User: The target is an SRPBCC family protein from Micrococcaceae: MKIEVSVVIDRPPAVVFEFYVVNHVRNHPRWDPSIQLTQLTEGPVGVGTRIKRRHTRVGTPIEGIMEVVELDPGKSMKAVIVDQTPGGPLEVHGRVTFEAVDGDRTKLTIELDMPHFHSSMEPGLIEGGYRRIKELVETET

The starting antibody Fv, numbered sequentially along each chain, is: VH: QVQLQESGPGLVKPSETLSLTCTVSGFSISKSWWHWVRQAPGKGLEWLGVINDKGTTQYNTPFTSRLTISVDTSKNQFSLKLSSVTAADTAVYYCARPEEGLLLHWGQGTLVTVSS VL: EIVLTQSPDFQSVTPKEKVTITCRASQSLGLPLHWYQQKPDQSPKLLIKHVSKLQSGIPSRFSGSGSGTDFTLTINSLEAEDAATYYCQQFGDDAFTFGQGTKLEIK

A model of the two together, with the target as the first chain:
């Protein structure tokens, strides 16, 4: 299943990229409180960065690894996530892009490729999370 | 490739604890979650629960008070204990490994009979 | 809690016939449904994954279809070795659920 969602953020691409990519470990839990992240690799986020993921469900924490596989500074990132679940490994391929628009604004686009999901993931559920990103970025910058 | 083998006593008295071990070979126990499923004679498949290498478990709701699944990573094994058994717990017990939301690899199964 | 109800529970069949087995979920499934074949005194064997994808080594006379709450397994030209019990299965909320099974016997 492939999903694409976009949101316009009233800040320049460099600002949104810094929030979402550079500070991903600090900021992701702020728009999704169910997740805990730990960077396993040393140094700034770049290709080959590996981030341990732990998201807690009722009585059943799920752990996984996110690996950055492509990075175009200020413009895009691609990552592969593998979560180890009771149903087996689940693999997600994500791409995020930061496009400049008029008025020093950014179109943030998220593309997810989730081959194990059928029709249960509605774009509106993902948009809710990324609307919180918009609120956070616009409030603190 | 991955092989799973159940072992343990085939006869258990009522009110006692049923105890089984699954030995995993050809695959590291740390690389998966591991399931127990049972099948009463002439009946369907019943999922019991699952464990990972860190000891995190999820049990099927009817069994939460009686079922304990454990793991021994040094022996590449995981185990089942079912307490306070009755004749209704007589079944073939299988261990299994999941993939893509399904159980791909199964053990051969072992019959456990609960009888006086 | 999701319940999978198979139909029929049992069917006596003749070789070469087309056989259809149904699986109905108590609510729409978020993840794909799977089918297993179990022959007497054997472990279950994966037959069809993700509704319609045949597992490697499974003959093309088997096919699966469906969506939402209604799923089918079809055997287009039954063979004697297809005498077995068939189970549907789903995974959701970190739990596995099986249908009650459909037993096929040769007349």
């Amino acid at each position: 299943m492939k999903i694409e969602v976009s949101v316009v953020i009233d800040r320049p691409p460099a600002v949104v990229f810094e929030f979402y990519v550079v500070n991903h470990v600090r900021n992701h839990p702020r728009w999704d409180p169910s997740i805990q992240l730990t960077q396993l690799t040393e140094g700034p986020v770049g290709v080959g960065t590996r981030i341990k993921r732990r998201h807690t469900r009722v009585g059943t924490p799920i752990e996984g690894i996110m690996e950055v596989v492509e990075l175009d500074p200020g413009k895009s990132m691609k990552a592969v996530i593998v979560d180890q679940t009771p149903g087996g490994p689940l693999e997600v391929h994500g791409r995020v892009t930061f496009e400049a628009v008029d008025g020093d604004r950014t179109k943030l686009t998220i593309e997810l490729d989730m081959p194990h999901f059928h029709s249960s993931m509605e774009p509106g559920l993902i948009e809710g999370g990324y609307r919180r990103i918009k609120e956070l970025v616009e409030t603190e910058t | 490739q991955v092989q799973l083998q159940e072992s343990g006593p085939g006869l258990v008295k009522p009110s006692e604890t049923l105890s089984l071990t699954c030995t995993v070979s050809g695959f590291s126990i740390s690389k998966s979650w591991w399931h127990w499923v049972r099948q009463a004679p002439g009946k369907g498949l019943e999922w019991l629960g699952v464990i990972n290498d860190k000891g995190t478990t999820q049990y099927n709701t009817p069994f939460t008070s009686r079922l304990t699944i454990s793991v021994d990573t040094s022996k590449n094994q995981f185990s089942l204990k079912l307490s306070s058994v009755t004749a209704a717990d007589t079944a073939v017990y299988y261990c299994a490994r999941p993939e893509e939301g399904l159980l791909l690899h199964w053990g051969q199964g072992t019959l456990v009979t609960v009888s006086s | 809690e999701i319940v999978l109800t198979q139909s029929p529970d049992f069917q006596s069949v003749t070789p070469k016939e087309k056989v259809t087995i149904t699986c109905r979920a108590s609510q729409s499934l978020g993840l794909p449904l799977h089918w297993y074949q179990q022959k007497p005194d054997q472990s279950p064997k994966l037959l069809i994954k993700h509704v319609s994808k045949l597992q490697s080594g499974i003959p093309s006379r088997f096919s699966g279809s469906g969506s939402g709450t209604d799923f089918t397994l079809t055997i287009n030209s039954l063979e004697a070795e297809d005498a077995a019990t068939y189970y549907c299965q789903q995974f959701g909320d970190d739990a596995f659920t099986f249908g009650q099974g459909t037993k096929l016997e040769i007349k």

Reply: Every structure and effect on binding here is a prediction model's best guess, not a measured result.

User: Could heavy L102F boost affinity for the target?

Reply: Yes, it is predicted to boost binding, and it enters the parent sequence. Leucine and phenylalanine at this CDR-H3 position both merely graze target Gly87, so the contacts don't explain the gain.

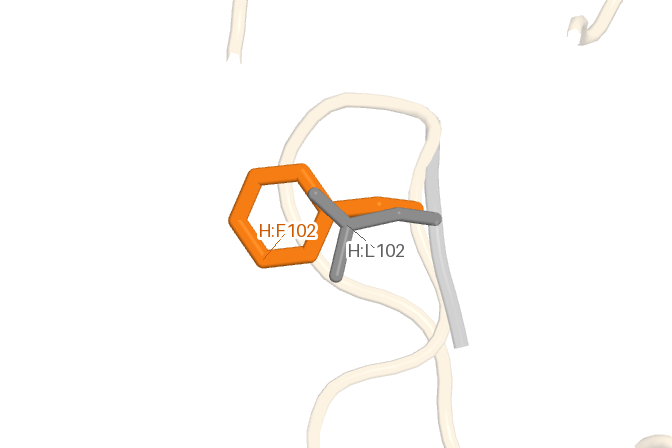
Heavy L102F, old side chain gray and new orange; target residues, blue in close-ups, are too distant to appear. The close-ups each come from a single predicted structure, whose polar contacts are dashed; the text follows the consensus of the predictions, so the two can differ.

User: What would you anticipate from heavy K31Y, P98Q and E100Y with light L31V?

Reply: A large predicted decline, with no reliable binding pose. In the parent's CDR-H3, heavy Pro98 rests against the target's Pro86-Gly87-Gly88 loop, and heavy Glu100 meets target Gly87 and His116. Disturbing that fit may be responsible, though no replacement is isolated.

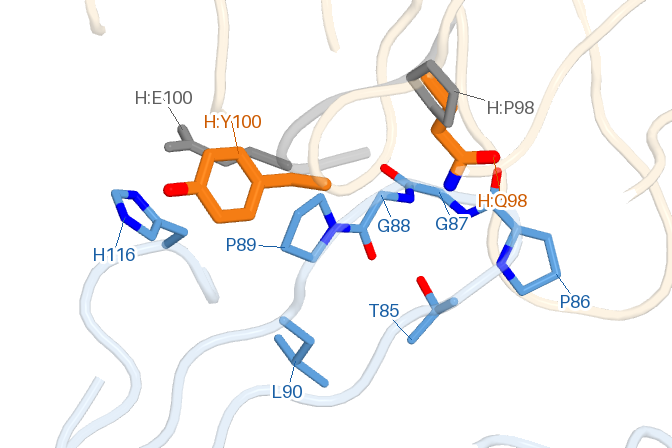
Heavy E100Y and P98Q, overlaid on the parent's pose, near target Pro86, Gly87 and His116.

User: Where does heavy G101H with light G30Q, L31I and F91I stand relative to the parent sequence?

Reply: Level in predicted binding, so the parent stays. Heavy His101 keeps glycine's backbone hydrogen bond to target Gly87 and adds contact with target His116. However, the smaller light Ile91 loses most of phenylalanine's packing on the target loop, and heavy Pro98 and Glu100 lose some hold there. Gains and losses may cancel.

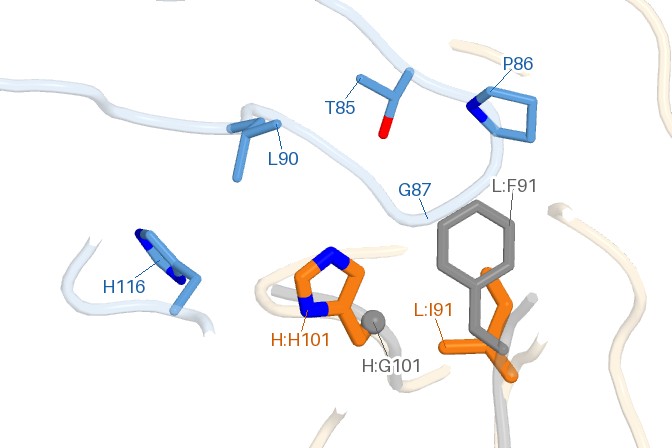
Heavy G101H and light F91I near target Pro86, Gly87 and His116.

User: Is binding lower or higher after light G30I and P32L?

Reply: Neither; it is modelled as essentially the same, and neither is kept. In CDR-L1, light Ile30 trades a backbone hydrogen bond to target Ser119 for packing against target His118. Light Leu32 reaches target Phe117 as light Leu31 lets go, so the added bulk seems only to redistribute contacts.

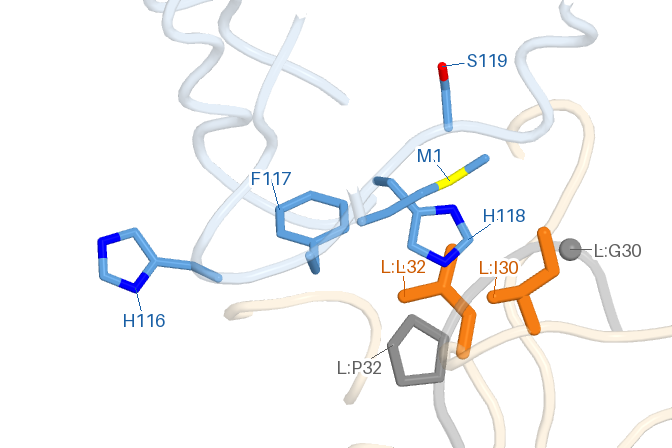
Light P32L and G30I beside target Phe117, His118 and Ser119.

User: Classify heavy H35Y, E100L and G101H with light F91H as affinity-enhancing, affinity-reducing or neutral.

Reply: Strongly affinity-reducing, by prediction. The replaced heavy positions keep their hydrogen bonds, but heavy Leu100 loses target His116. In CDR-L3, light His91 and Phe96 lose their packing against target Gly87, and light Asp94 leaves target Thr60 and Pro86. The light chain's grip appears to loosen.

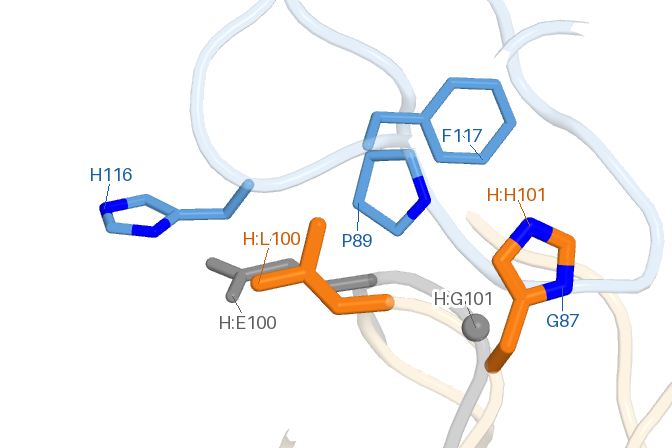
Heavy E100L and G101H near target Gly87 and His116.

User: Does heavy P98Y with light P32W sacrifice binding strength?

Reply: Yes, much of the predicted strength is lost, and no dependable complex emerges. Heavy Pro98 normally fits against target Pro86 to Gly88, and light Pro32 against target His118. Large aromatics may crowd those surfaces or reshape loops that proline restrains.

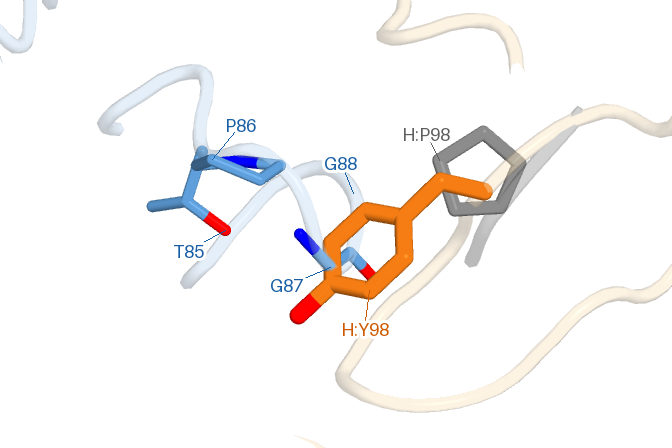
Heavy P98Y, superimposed on the parent's pose, beside target Thr85 to Gly88.

User: Could heavy E100L with light K53M boost binding?

Reply: No, it is expected to reduce binding. Heavy Leu100 still touches target His116 but loses the backbone hydrogen bond to target Gly87. Light position 53 has no stable contact either way, making a shifted CDR-H3 backbone a plausible, unproven cause.

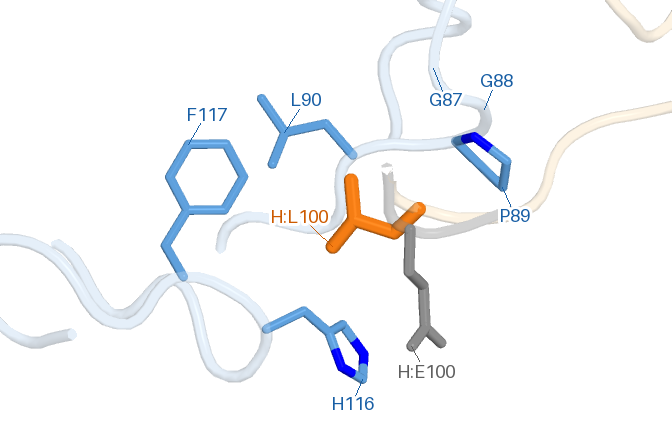
Heavy E100L near target Gly87 and His116.

User: What outcome would you anticipate for light L31F and V51N?

Reply: Essentially no predicted change, so the parent stands. Light Phe31 lies against target Phe117 as leucine does, suggesting that either hydrophobic side chain serves. Light Asn51 gives up only a glancing contact with target His118.

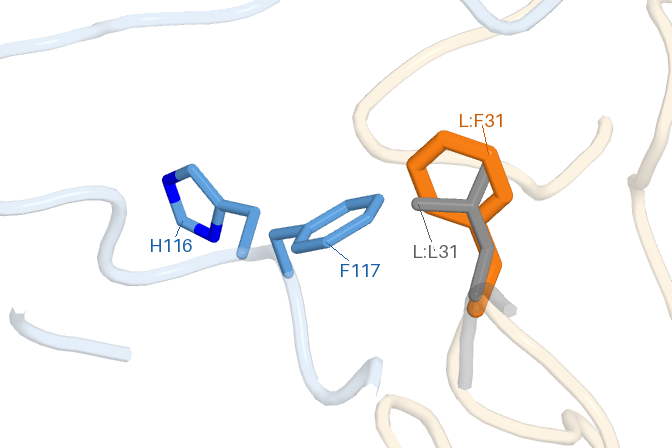
Light L31F beside target His116 and Phe117.

User: Where does a step with heavy W33Q and P98D stand?

Reply: Far behind the parent in the predictions, without a trustworthy pose. Heavy Trp33 in CDR-H1 normally spans target Thr60, Thr85 and Pro86 and hydrogen-bonds to the backbone of target Gln84. Glutamine lacks that broad face, while heavy Asp98 would put a charge against an uncharged loop. Either could hurt.

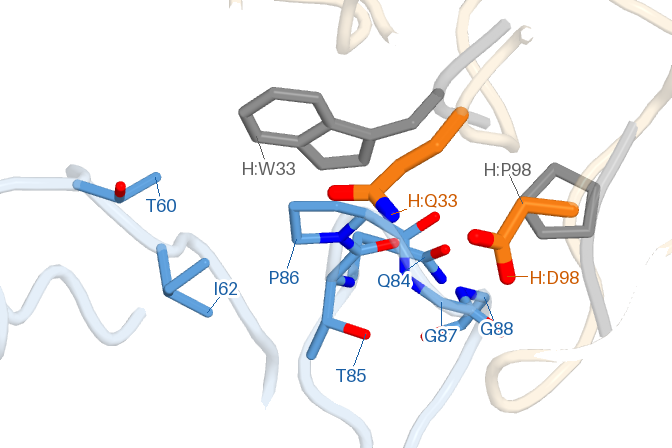
Heavy W33Q and P98D, overlaid on the parent's pose, near target Thr60 and Gln84 to Gly88.

User: Is binding lower or higher after heavy W33Y, H35W and P98N with light G30T?

Reply: Much lower as computed, and the antibody cannot be placed reliably. All three original heavy residues meet target Pro86, with heavy His35 hydrogen-bonding to its backbone. Changing them together probably deforms the pocket around it.

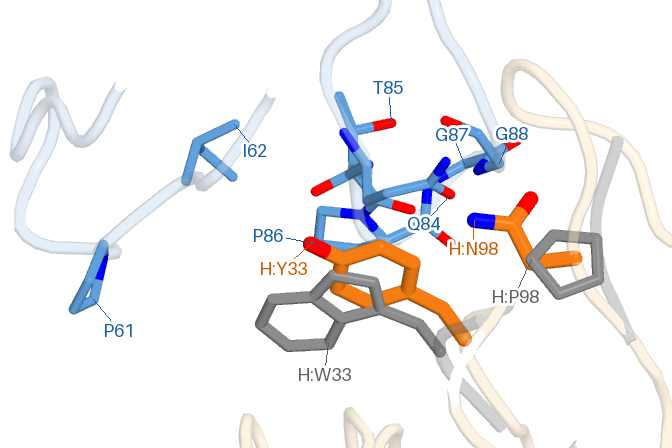
Heavy W33Y and P98N, superimposed on the parent's pose, near target Gln84 to Gly88.

User: How would you classify heavy S32Y for affinity?

Reply: Neutral by prediction, and it is not retained. Serine in CDR-H1 skims target Gln84, whereas tyrosine packs against target Pro89, and light His50 gains contact with target His118. The contacts don't explain why this brings no benefit.

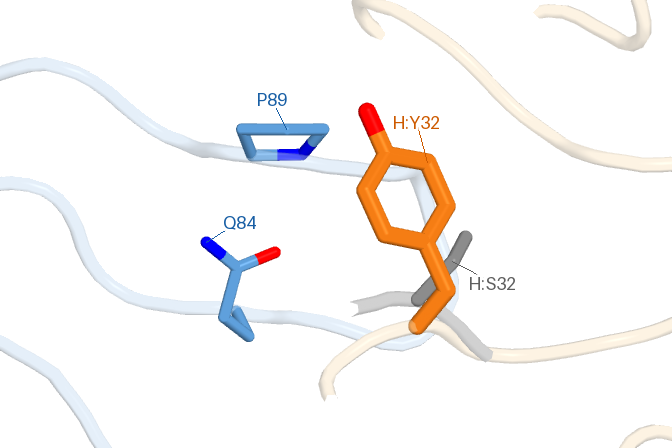
Heavy S32Y beside target Gln84 and Pro89.

User: Do light H50Y and F96H sacrifice binding strength?

Reply: Yes, predicted strength falls. Light Tyr50 in CDR-L2 still packs and hydrogen-bonds with target His116. But light His96, smaller and more polar than phenylalanine, no longer covers target Gly87, and light Leu31 loses target Phe117. Lost nonpolar packing may account for the decline.

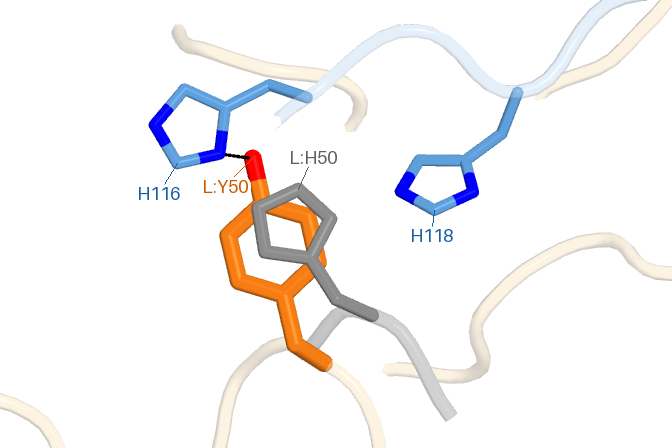
Light H50Y beside target His116 and His118.

User: Could heavy D53G, T56F and Q58H with light G30Q boost affinity?

Reply: Yes, predicted binding rises, and all four join the parent sequence. In CDR-H2, heavy Thr56 only brushes target Pro61, while phenylalanine lies against target Thr60 and Pro61. Heavy Gly53 and His58 make no lasting contact. Light position 30 loses its hydrogen bond to target Ser119, though light Leu31 and His50 gain packing. An aromatic ring suits proline and may drive the gain, but this step doesn't isolate it.

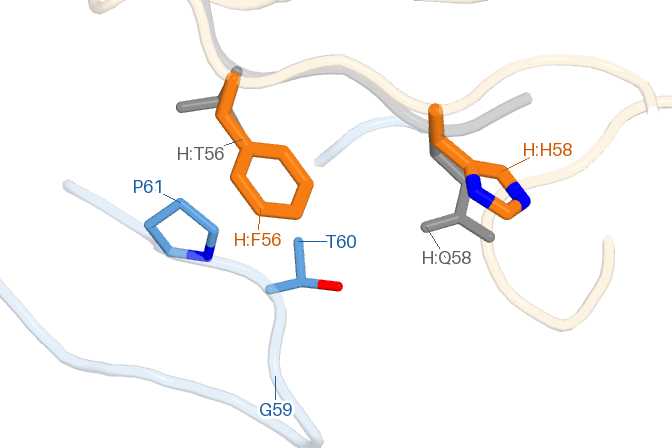
Heavy T56F and Q58H near target Gly59, Thr60 and Pro61.

User: What would you anticipate from heavy P98S and E100V with light F91Y and F96S?

Reply: A steep predicted decline, with no credible pose. All four original residues border target Gly87. Serines remove proline's rigidity and phenylalanine's nonpolar surface, which may open the pocket from both sides.

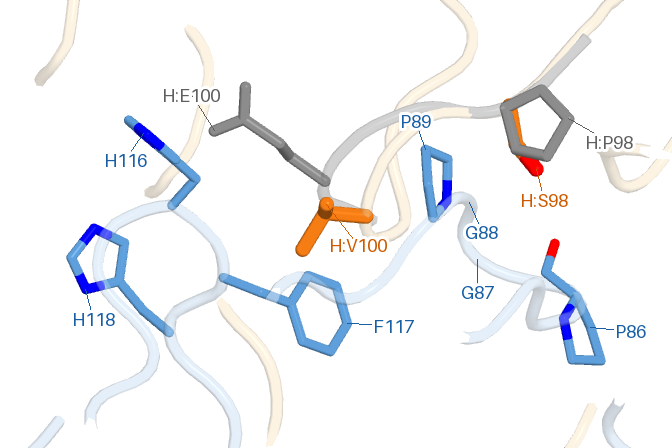
Heavy E100V and P98S, overlaid on the parent's pose, near target Pro86, Gly87 and His116.

User: Where does light G92H stand relative to the parent sequence?

Reply: Level in modelled binding, so the parent is unchanged. Neither residue at this CDR-L3 position steadily touches the target, and light His50 loses its packing against target His118 at no evident cost.

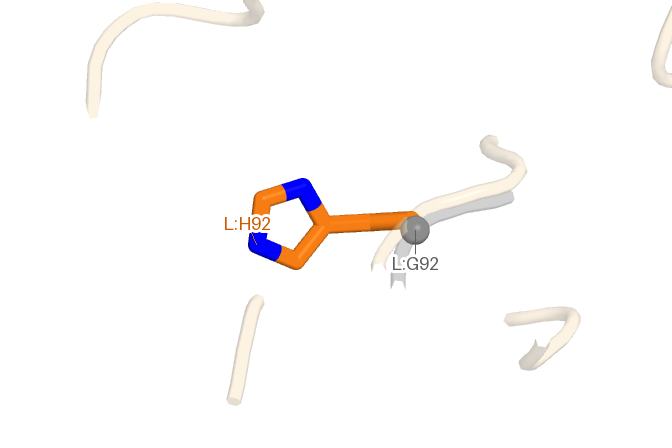
Light G92H, with no target residue near enough to draw.

User: Is binding lower or higher after light G92H together with A95R?

Reply: Higher, as predicted, and both are carried forward. Since G92H alone is neutral, light Arg95 appears to matter, by itself or with light His92. Neither position steadily contacts the target, but heavy His58 gains a hydrogen bond to target Thr60, suggesting an indirect effect.

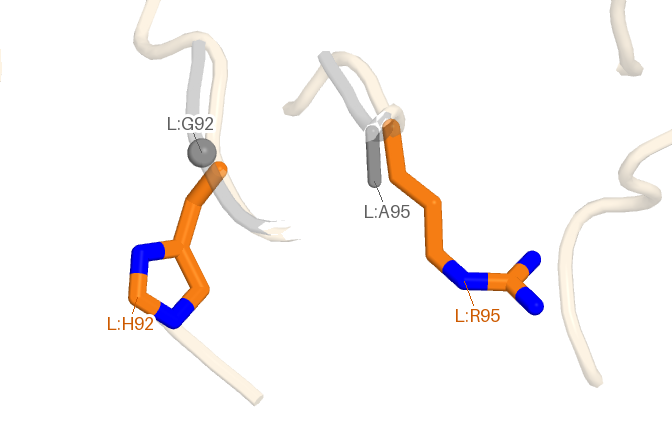
Light G92H and A95R, with no target residue close enough to show.

User: Classify the effect on affinity of heavy K54E, E99Y and G101L with light D94G.

Reply: Affinity-reducing in the model, so the parent stays. Heavy Lys54 forms a salt bridge with target Glu63 while sitting near target Arg54; glutamate just swaps which neighbor attracts and which repels. Heavy Tyr99 reaches target Pro89, but heavy positions 99 and 100 lose their backbone bonds to target Gly87, and light Gly94 lacks aspartate's bond to target Thr60. Those missing hydrogen bonds may explain the drop.

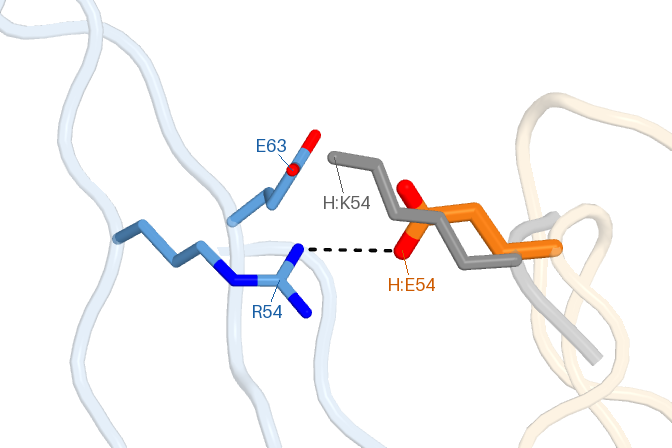
Heavy K54E beside target Arg54 and Glu63.

User: Which design is best overall?

Reply: The one carrying heavy D53G, T56F, Q58H and L102F with light G30Q, G92H and A95R: VH: QVQLQESGPGLVKPSETLSLTCTVSGFSISKSWWHWVRQAPGKGLEWLGVINGKGFTHYNTPFTSRLTISVDTSKNQFSLKLSSVTAADTAVYYCARPEEGFLLHWGQGTLVTVSS VL: EIVLTQSPDFQSVTPKEKVTITCRASQSLQLPLHWYQQKPDQSPKLLIKHVSKLQSGIPSRFSGSGSGTDFTLTINSLEAEDAATYYCQQFHDDRFTFGQGTKLEIK

Its predicted binding is far better than the starting design's, and its interface is modelled with moderate confidence.

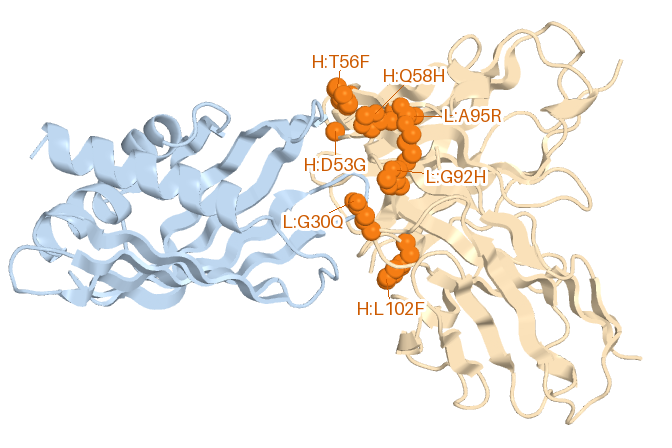
The final complex, target pale blue and antibody pale orange, with side chains changed from the start as orange spheres.

User: What does this target want from a binder?

Reply: The predictions favor a snug pocket around the target's Pro86-Gly87-Gly88 loop. Heavy Trp33 and light Phe91 and Phe96 supply aromatic walls, heavy Pro98 a compact, rigid surface, and heavy His35 and the backbone of heavy 99 to 101 the hydrogen bonds.

Around that pocket, they favor an aromatic at heavy 56 against target Thr60 and Pro61, hydrogen-bonding side chains at heavy 58 and light 94 for target Thr60, and heavy Lys54 near target Glu63. Light 31 and 32 suit nonpolar residues against target Phe117 and His118, with some freedom in size.

They argue against replacing heavy Trp33, His35, Pro98 or Glu100, or making light Phe96 polar. Every step that does so fares worse, although always alongside other replacements. Extra bulk at the rim often changes little, so the predictions favor preserving the pocket first and judging each added contact by its effect on the whole interface.